Substitutions in a minibinder against colicin

The target is a bacterial colicin, with this sequence: MIENKKKLPDWLRLCASLALLGEIYPNIRMVALKLVNKTLILRYYLDREPTEYDFDSIEVVEMEISSLTTRDEILHSNVECLYSNLPIGKLDYLDGAIYARREYNN

The starting design is an 80-residue minibinder: MARLILEEPLPISPERMFELRGYKDEDGTFILIIKERRRGNYLVRELIFESITEELFELIVSLVRKVAARKKARAERRAQ

Structure prediction before any mutation:
Amino acid sequence: MIENKKKLPDWLRLCASLALLGEIYPNIRMVALKLVNKTLILRYYLDREPTEYDFDSIEVVEMEISSLTTRDEILHSNVECLYSNLPIGKLDYLDGAIYARREYNN
Amino acid sequence: MARLILEEPLPISPERMFELRGYKDEDGTFILIIKERRRGNYLVRELIFESITEELFELIVSLVRKVAARKKARAERRAQ
Repeated sequence: MIENKKKLPDWLRLCASLALLGEIYPNIRMVALKLVNKTLILRYYLDREPTEYDFDSIEVVEMEISSLTTRDEILHSNVECLYSNLPIGKLDYLDGAIYARREYNN
Repeated sequence: MARLILEEPLPISPERMFELRGYKDEDGTFILIIKERRRGNYLVRELIFESITEELFELIVSLVRKVAARKKARAERRAQ
């Protein structure tokens, strides 16, 4: 019943944090990661329907993570851009969020 | 009292740069602060590493230099 892989490895938190340098903009609500069997899922939660700009941005971050890691660490990656208007505390942060926008209820 | 040992601007585009500031603390550990500036005046994001070893400090500095270099190269290609 218990998942052994609910926590991001320290090396991934570091690499992803560095990969986000220069890539955060106001529309990003949360950046979340999941790593299963060397397959990375990189997810943006946005405050708008995804545009080409958002896909271009997440692809840059994906490339930076790949440049900072090895094939023994990450073999495949997938990117996801999702619009959501849910309260930020209800968003699925996967194995962990490496960025969360400060938000107010009103 | 921490001593400043690194202060390095890393341009990433005509209008943006990272600023690296590194300090050596009294206990021999290191502090690294990474800031993004737009035209020198705006802070967009800041990462702070405290109480890290010299080895980790040097590693992160080297990685940020590479990230900055790739962003600068990308910005130059998009300008063509």

All structures and outcomes here are computed, with each effect coming from a comparison of predicted interfaces rather than from measurement.

1. E36→Q/R45→K/R74→F gives a far poorer predicted binder than the starting design, which remains the running best. In the binder's sheet, E36 hydrogen-bonds to the backbone of target G22 and R45 rests against target I24, while R74 in its helix meets target V60. The candidate cannot be placed reliably on the target, and the loss cannot be assigned to any one substitution.

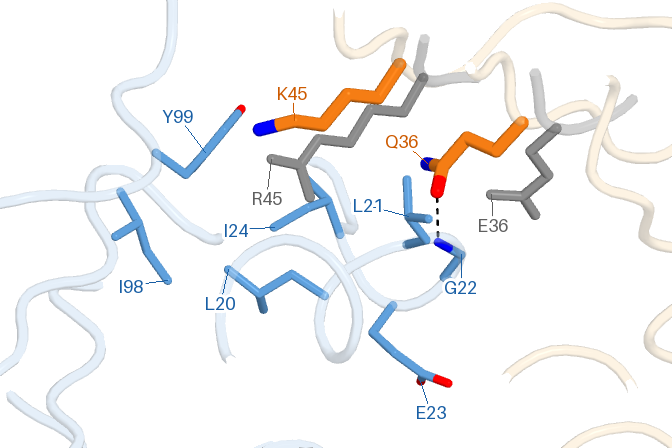
R45→K and E36→Q near target L21, G22, E23 and I24, with old side chains in gray, new ones in orange and target residues in blue. Each close-up shows one of several predicted models, with close polar atoms joined by dashes; the description keeps to bonds found in a majority of the models.

2. F49→V is expected to hurt badly and is dropped. F49, on the binder's fourth strand, lies against L14 in a target helix, whereas valine keeps no consistent contact with the target. The short side chain probably cannot span the distance that the ring covers.

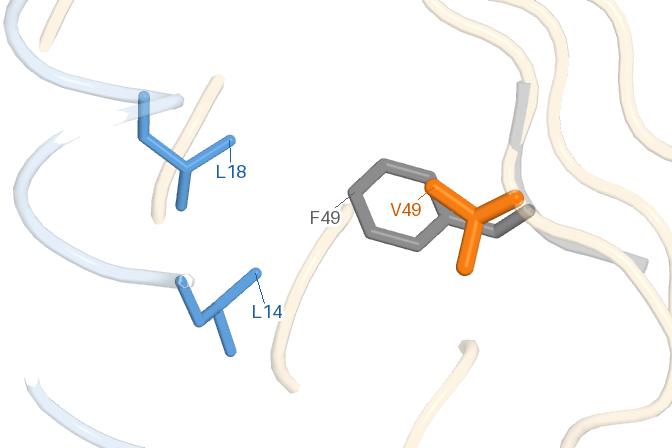
F49→V beside target L14 and L18.

3. F49→Y is expected to help and becomes the running best. Tyrosine preserves the ring and its contact with target L14, and binder V64 gains a contact with target L18. Together with the valine result, this suggests that a large aromatic side chain suits the position. The added hydroxyl has no evident partner, so the gain cannot be credited to a new hydrogen bond.

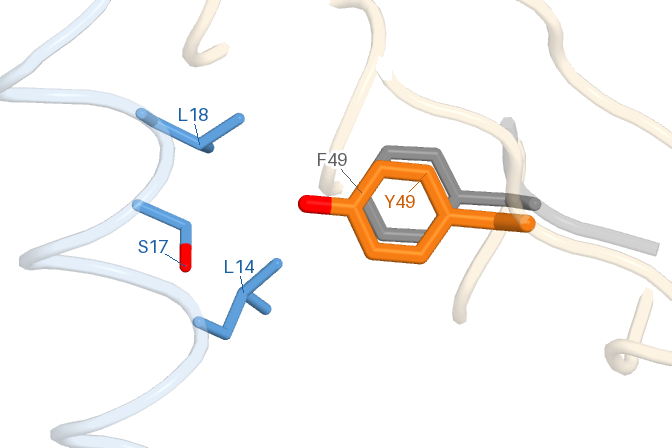
F49→Y with target L14, S17 and L18.

4. With F18→W, predicted binding is much poorer, and phenylalanine is retained. From the binder's second strand, F18 covers L21 and G22 in a target loop. The tryptophan candidate has no dependable bound arrangement, perhaps because its double ring is too large for a place where the binder approaches the target backbone closely.

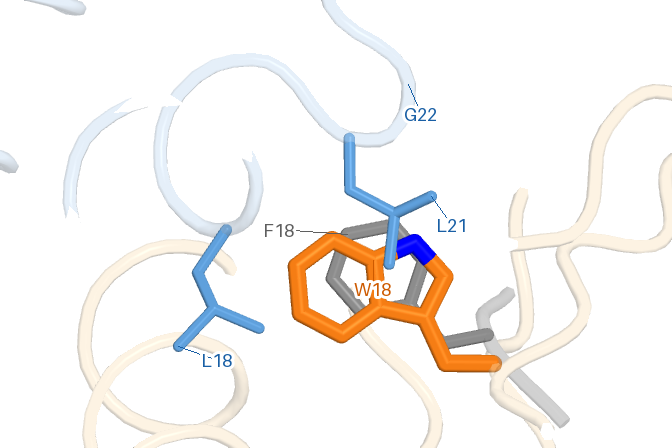
F18→W near target L18, L21 and G22.

5. K71→R keeps the positive charge but is expected to hurt severely, so it is set aside. K71 extends from the binder's helix to hydrogen-bond with the backbone of target L21 and form a salt bridge with target E23. With arginine, the model finds no convincing complex. Charge alone is evidently insufficient, and the broader guanidinium group may fit poorly beside this loop.

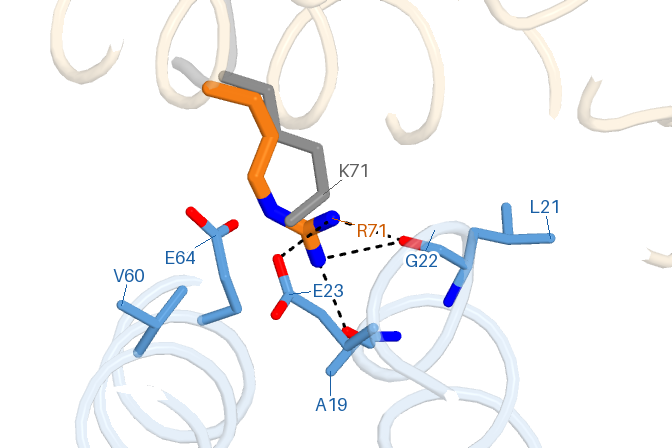
K71→R near target L21, G22, E23 and E64.

6. R74→E yields a much poorer predicted binder and is not kept. In the running best, this helix arginine only grazes target V60 and M63, and glutamate makes no lasting contact. Such light contacts do not explain so large an effect. One possibility is that the new negative charge is repelled by the nearby target E64.

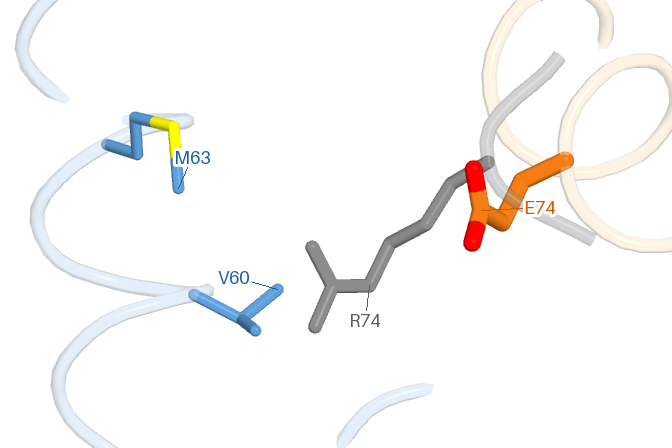
R74→E beside target V60 and M63.

7. E36→N/L63→V/R70→N is expected to hurt greatly, and the running best stands. The substitutions affect E36's hydrogen bond to the backbone of target G22 and two contacts from the binder's helix: L63 against target L18 and L68, and R70's salt bridge with target E64. No reliable complex emerges. Valine may leave a gap between the target leucines, but its effect is not separated from the others.

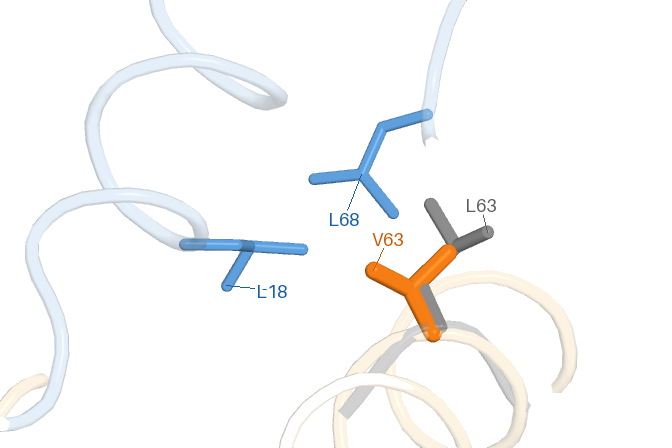
L63→V, with the variant laid onto the earlier design's pose, beside target L18 and L68.

8. The L47→F candidate is a far poorer predicted binder and is discarded. L47, on the binder's fourth strand, fits against target S17 and L21. Once it becomes phenylalanine, the binder's placement is uncertain. Both side chains are hydrophobic, so the likely difficulty is shape, with a rigid ring unable to use the space that leucine fills.

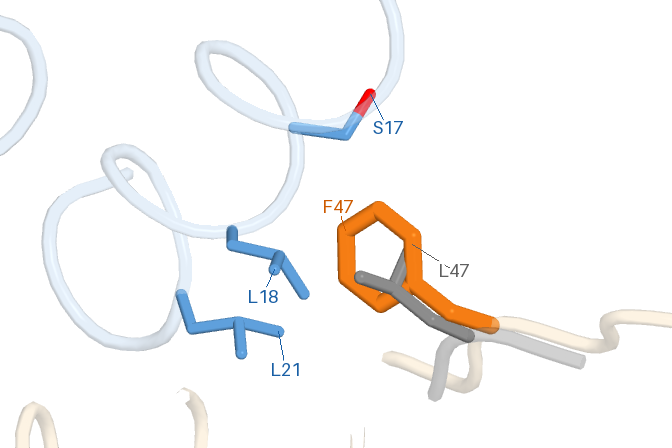
L47→F with target S17, L18 and L21.

9. I34→L is expected to hurt considerably, and isoleucine stays. Either side chain reaches target L21 from the binder's third strand, but with leucine, binder R45 loses target I24 and binder V64 loses target L21. Beta-branched isoleucine generally suits strands, and moving the branch may disturb how the neighboring residues meet the target loop.

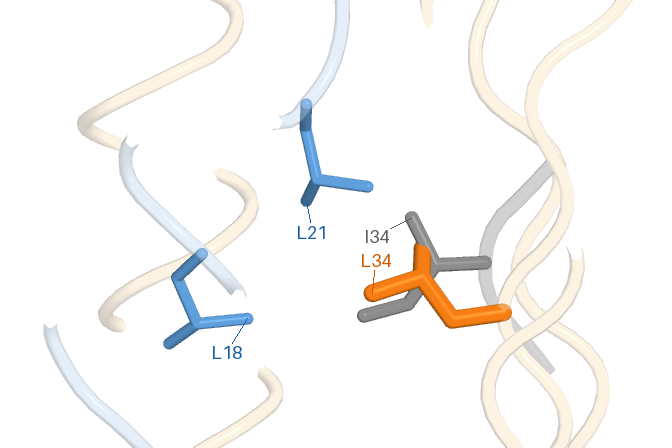
I34→L near target L18 and L21.

10. R70→F makes a much poorer predicted binder and is not carried forward. The ring still lies against target E64, but cannot reproduce arginine's salt bridge. Binder K71 gains a salt bridge to E64 and binder R74 settles against target V60, while binder L47 loses target S17 and binder V64 loses target L21. A nonpolar ring is probably a poor neighbor for the carboxylate, and the interface appears to shift in response.

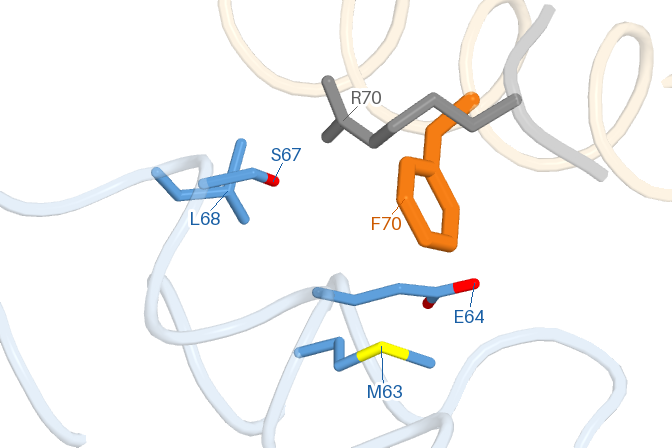
R70→F beside target M63, E64, S67 and L68.

11. L63→M is expected to help, and this candidate, which also carries Y49, becomes the running best. Methionine reaches from the binder's helix to the same target residues as leucine, L18 and L68. The unchanged partners do not explain the gain, although a longer, more flexible hydrophobic chain may fill the space between them more closely.

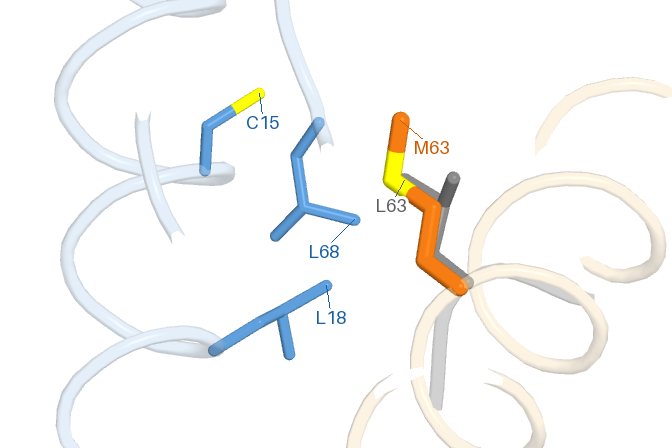
L63→M with target C15, L18 and L68.

12. E36→L/L56→P/R70→H is a far poorer predicted binder, and none of its substitutions is kept. L36 only brushes target G22, without the former backbone hydrogen bond. P56 loses a faint contact with target L14 and may distort the binder's helix. H70 hydrogen-bonds to target E64 in place of the salt bridge. Binder R16 and K66 gain contacts with target G22 and S67, respectively, but binder F18, I34 and R45 lose theirs with target G22, L21 and I24. The loop appears less well held, though no single cause is isolated.

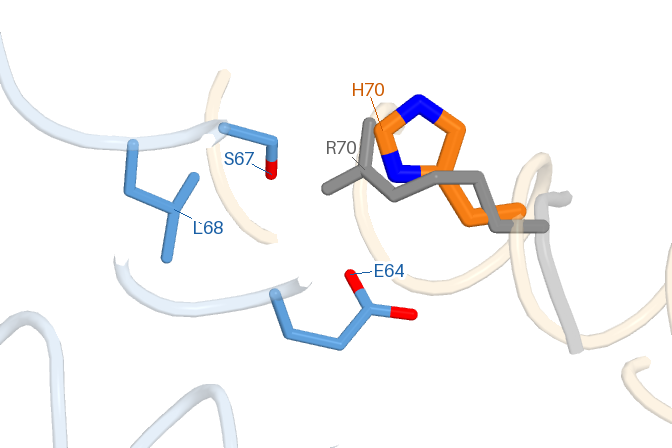
R70→H near target E64, S67 and L68.

13. R16→I/E36→D/K71→N gives a better predicted binder, and all three substitutions enter the running best. I16, on the binder's second strand, gives up arginine's hydrogen bond to the backbone of target G22. N71 gives up lysine's bonds to target L21 and E23, and both new residues touch the target only lightly. D36 keeps the hydrogen bond to G22 and also contacts target L21.

Elsewhere, binder R38 now rests on target G22 and hydrogen-bonds to the backbone of target I24, and binder V44 meets I24 as well. Binder R45, L47 and V67 lose contacts with target I24, L21 and E64, respectively. Shorter side chains may let the loop settle differently against the sheet, but the gain belongs to the combination.

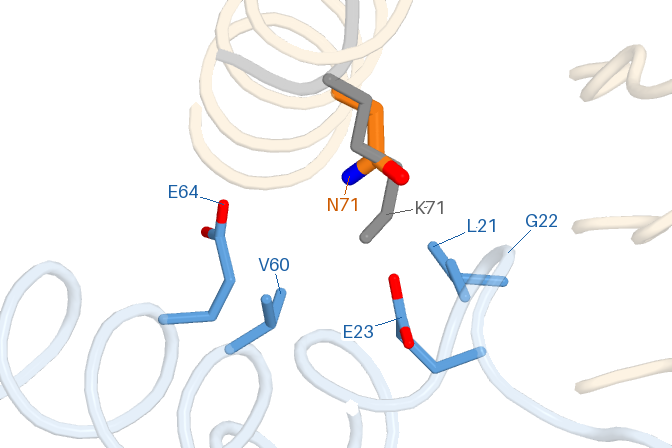
K71→N near target L21, G22, E23 and E64.

14. Predicted binding is far poorer with L47→I, so leucine is retained. In the running best, L47 contacts target S17, whereas the isoleucine candidate has no well-defined position on the target. Since an isomer fares badly here, as the larger phenylalanine does, the site seems to depend on leucine's particular shape.

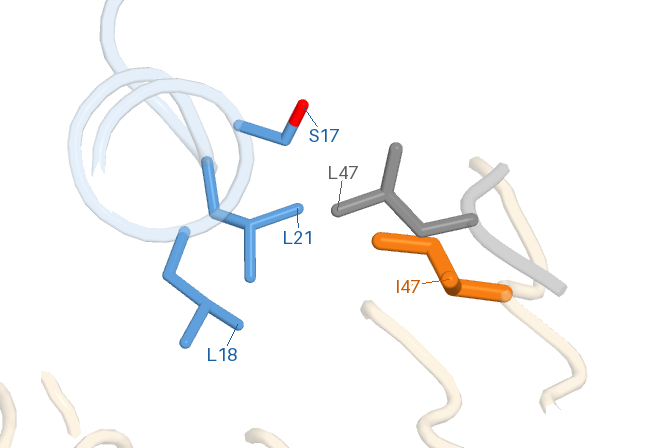
L47→I with target S17, L18 and L21.

15. R70→N is expected to make little difference, and the running best keeps arginine. Asparagine stays against target E64 and exchanges the salt bridge for a hydrogen bond, while binder K66 gains contact with target S67, including a backbone hydrogen bond. Considered alongside phenylalanine in an earlier background, this suggests that a polar partner for E64 matters more than a positive charge.

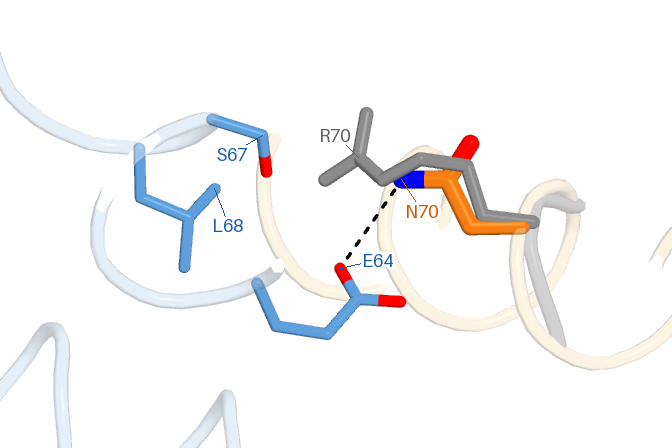
R70→N beside target E64, S67 and L68.

16. R38→H/V64→F/R70→H is expected to hurt heavily and is dropped. Before the change, binder R38 holds the target loop at G22 and I24, binder V64 lies against target L18, and binder R70 pairs with target E64. Afterward, no credible complex is obtained. Histidine may be too short at position 38, or phenylalanine too bulky at position 64, but this candidate cannot distinguish the causes.

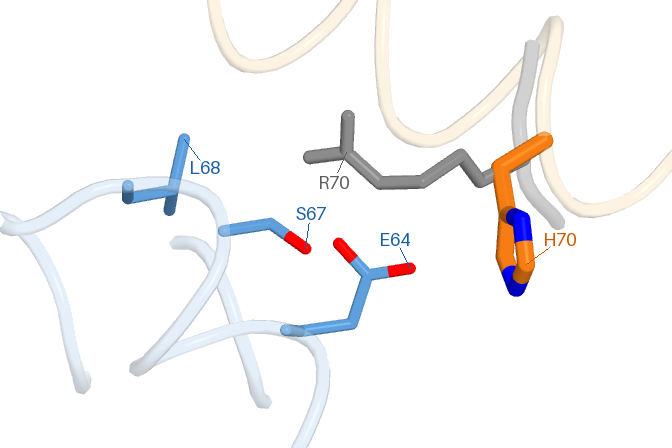
R70→H, with the variant laid onto the earlier design's pose, near target E64, S67 and L68.

17. F18→L/V67→M/R78→Y produces a much poorer predicted binder, leaving the running best unchanged. Binder L18 keeps target L21 but no longer covers target G22. In the binder's helix, M67 reaches target L18, L21 and E64 instead of valine's partner L68, and Y78 loses a marginal contact with target V60. Binder L47 regains target L21, while binder R70 lies less closely against target E64. Methionine's wider reach may displace its neighbors, although its own effect is unknown.

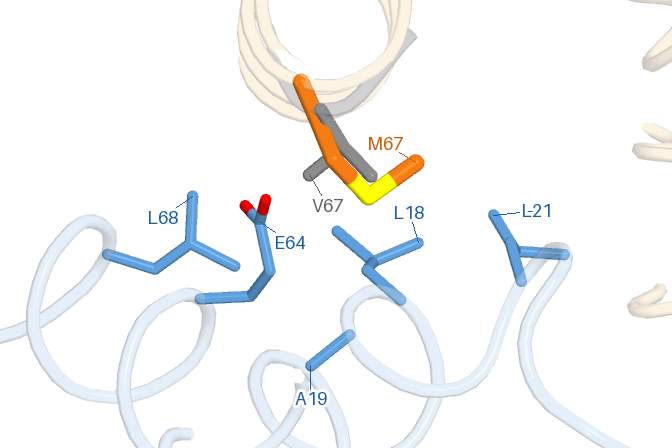
V67→M among target L18, L21, E64 and L68.

18. Y49→F, a return to the starting residue, leaves predicted binding about the same, and tyrosine is kept. Both rings rest against target L14, and binder R74 gains a contact with target M63. The hydroxyl therefore appears dispensable in this background. The contacts do not show why tyrosine has the advantage in candidate 3 but not here.

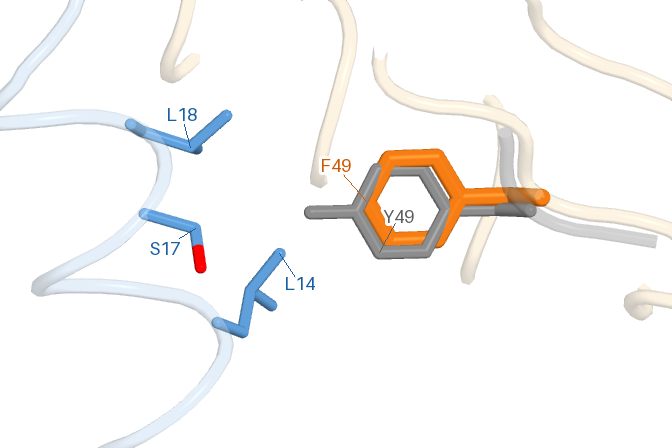
Y49→F with target L14, S17 and L18.

The best design overall is candidate 13, which carries R16→I/E36→D/F49→Y/L63→M/K71→N. It is a far better predicted binder than the starting design, and its interface is modelled with confidence.

Its sequence is: MARLILEEPLPISPEIMFELRGYKDEDGTFILIIKDRRRGNYLVRELIYESITEELFELIVSMVRKVAARNKARAERRAQ

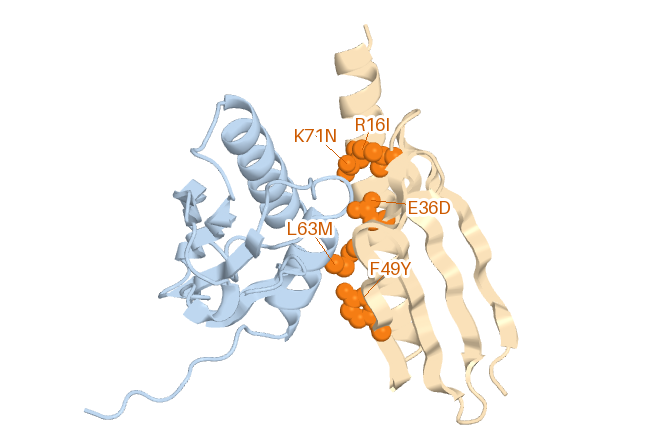
The final complex, with the target in pale blue, the binder in pale orange and the side chains that differ from the start as orange spheres.

Against this target, the predictions favor closely fitted hydrophobic side chains over the helical patch formed by target L14, L18 and L68. The binder supplies these through an aromatic ring at position 49, methionine in preference to leucine at 63, and I60, V64 and V67, which are unchanged from the start. Leucine is favored at binder position 47, against target S17.

At the target loop from L21 to I24, the predictions favor nonpolar cover from binder F18, I34 and V44, together with hydrogen bonds to the target backbone from binder D36 and R38. D36 is supported only in combination with I16 and N71. Binder R45 adds hydrogen bonds to the backbone of target S17 and I98. Near target E64, polar partners are favored: arginine or asparagine serves at binder position 70, and binder R74 forms a salt bridge to E64 in the final model.

The changes to avoid in the binder, each predicted to be costly on its own, are shortening position 49 to valine, enlarging 18 to tryptophan or 71 to arginine, reshaping L47 or I34, and placing phenylalanine at 70 or glutamate at 74. Several of these are chemically conservative, which suggests that side-chain shape matters here as much as chemical class.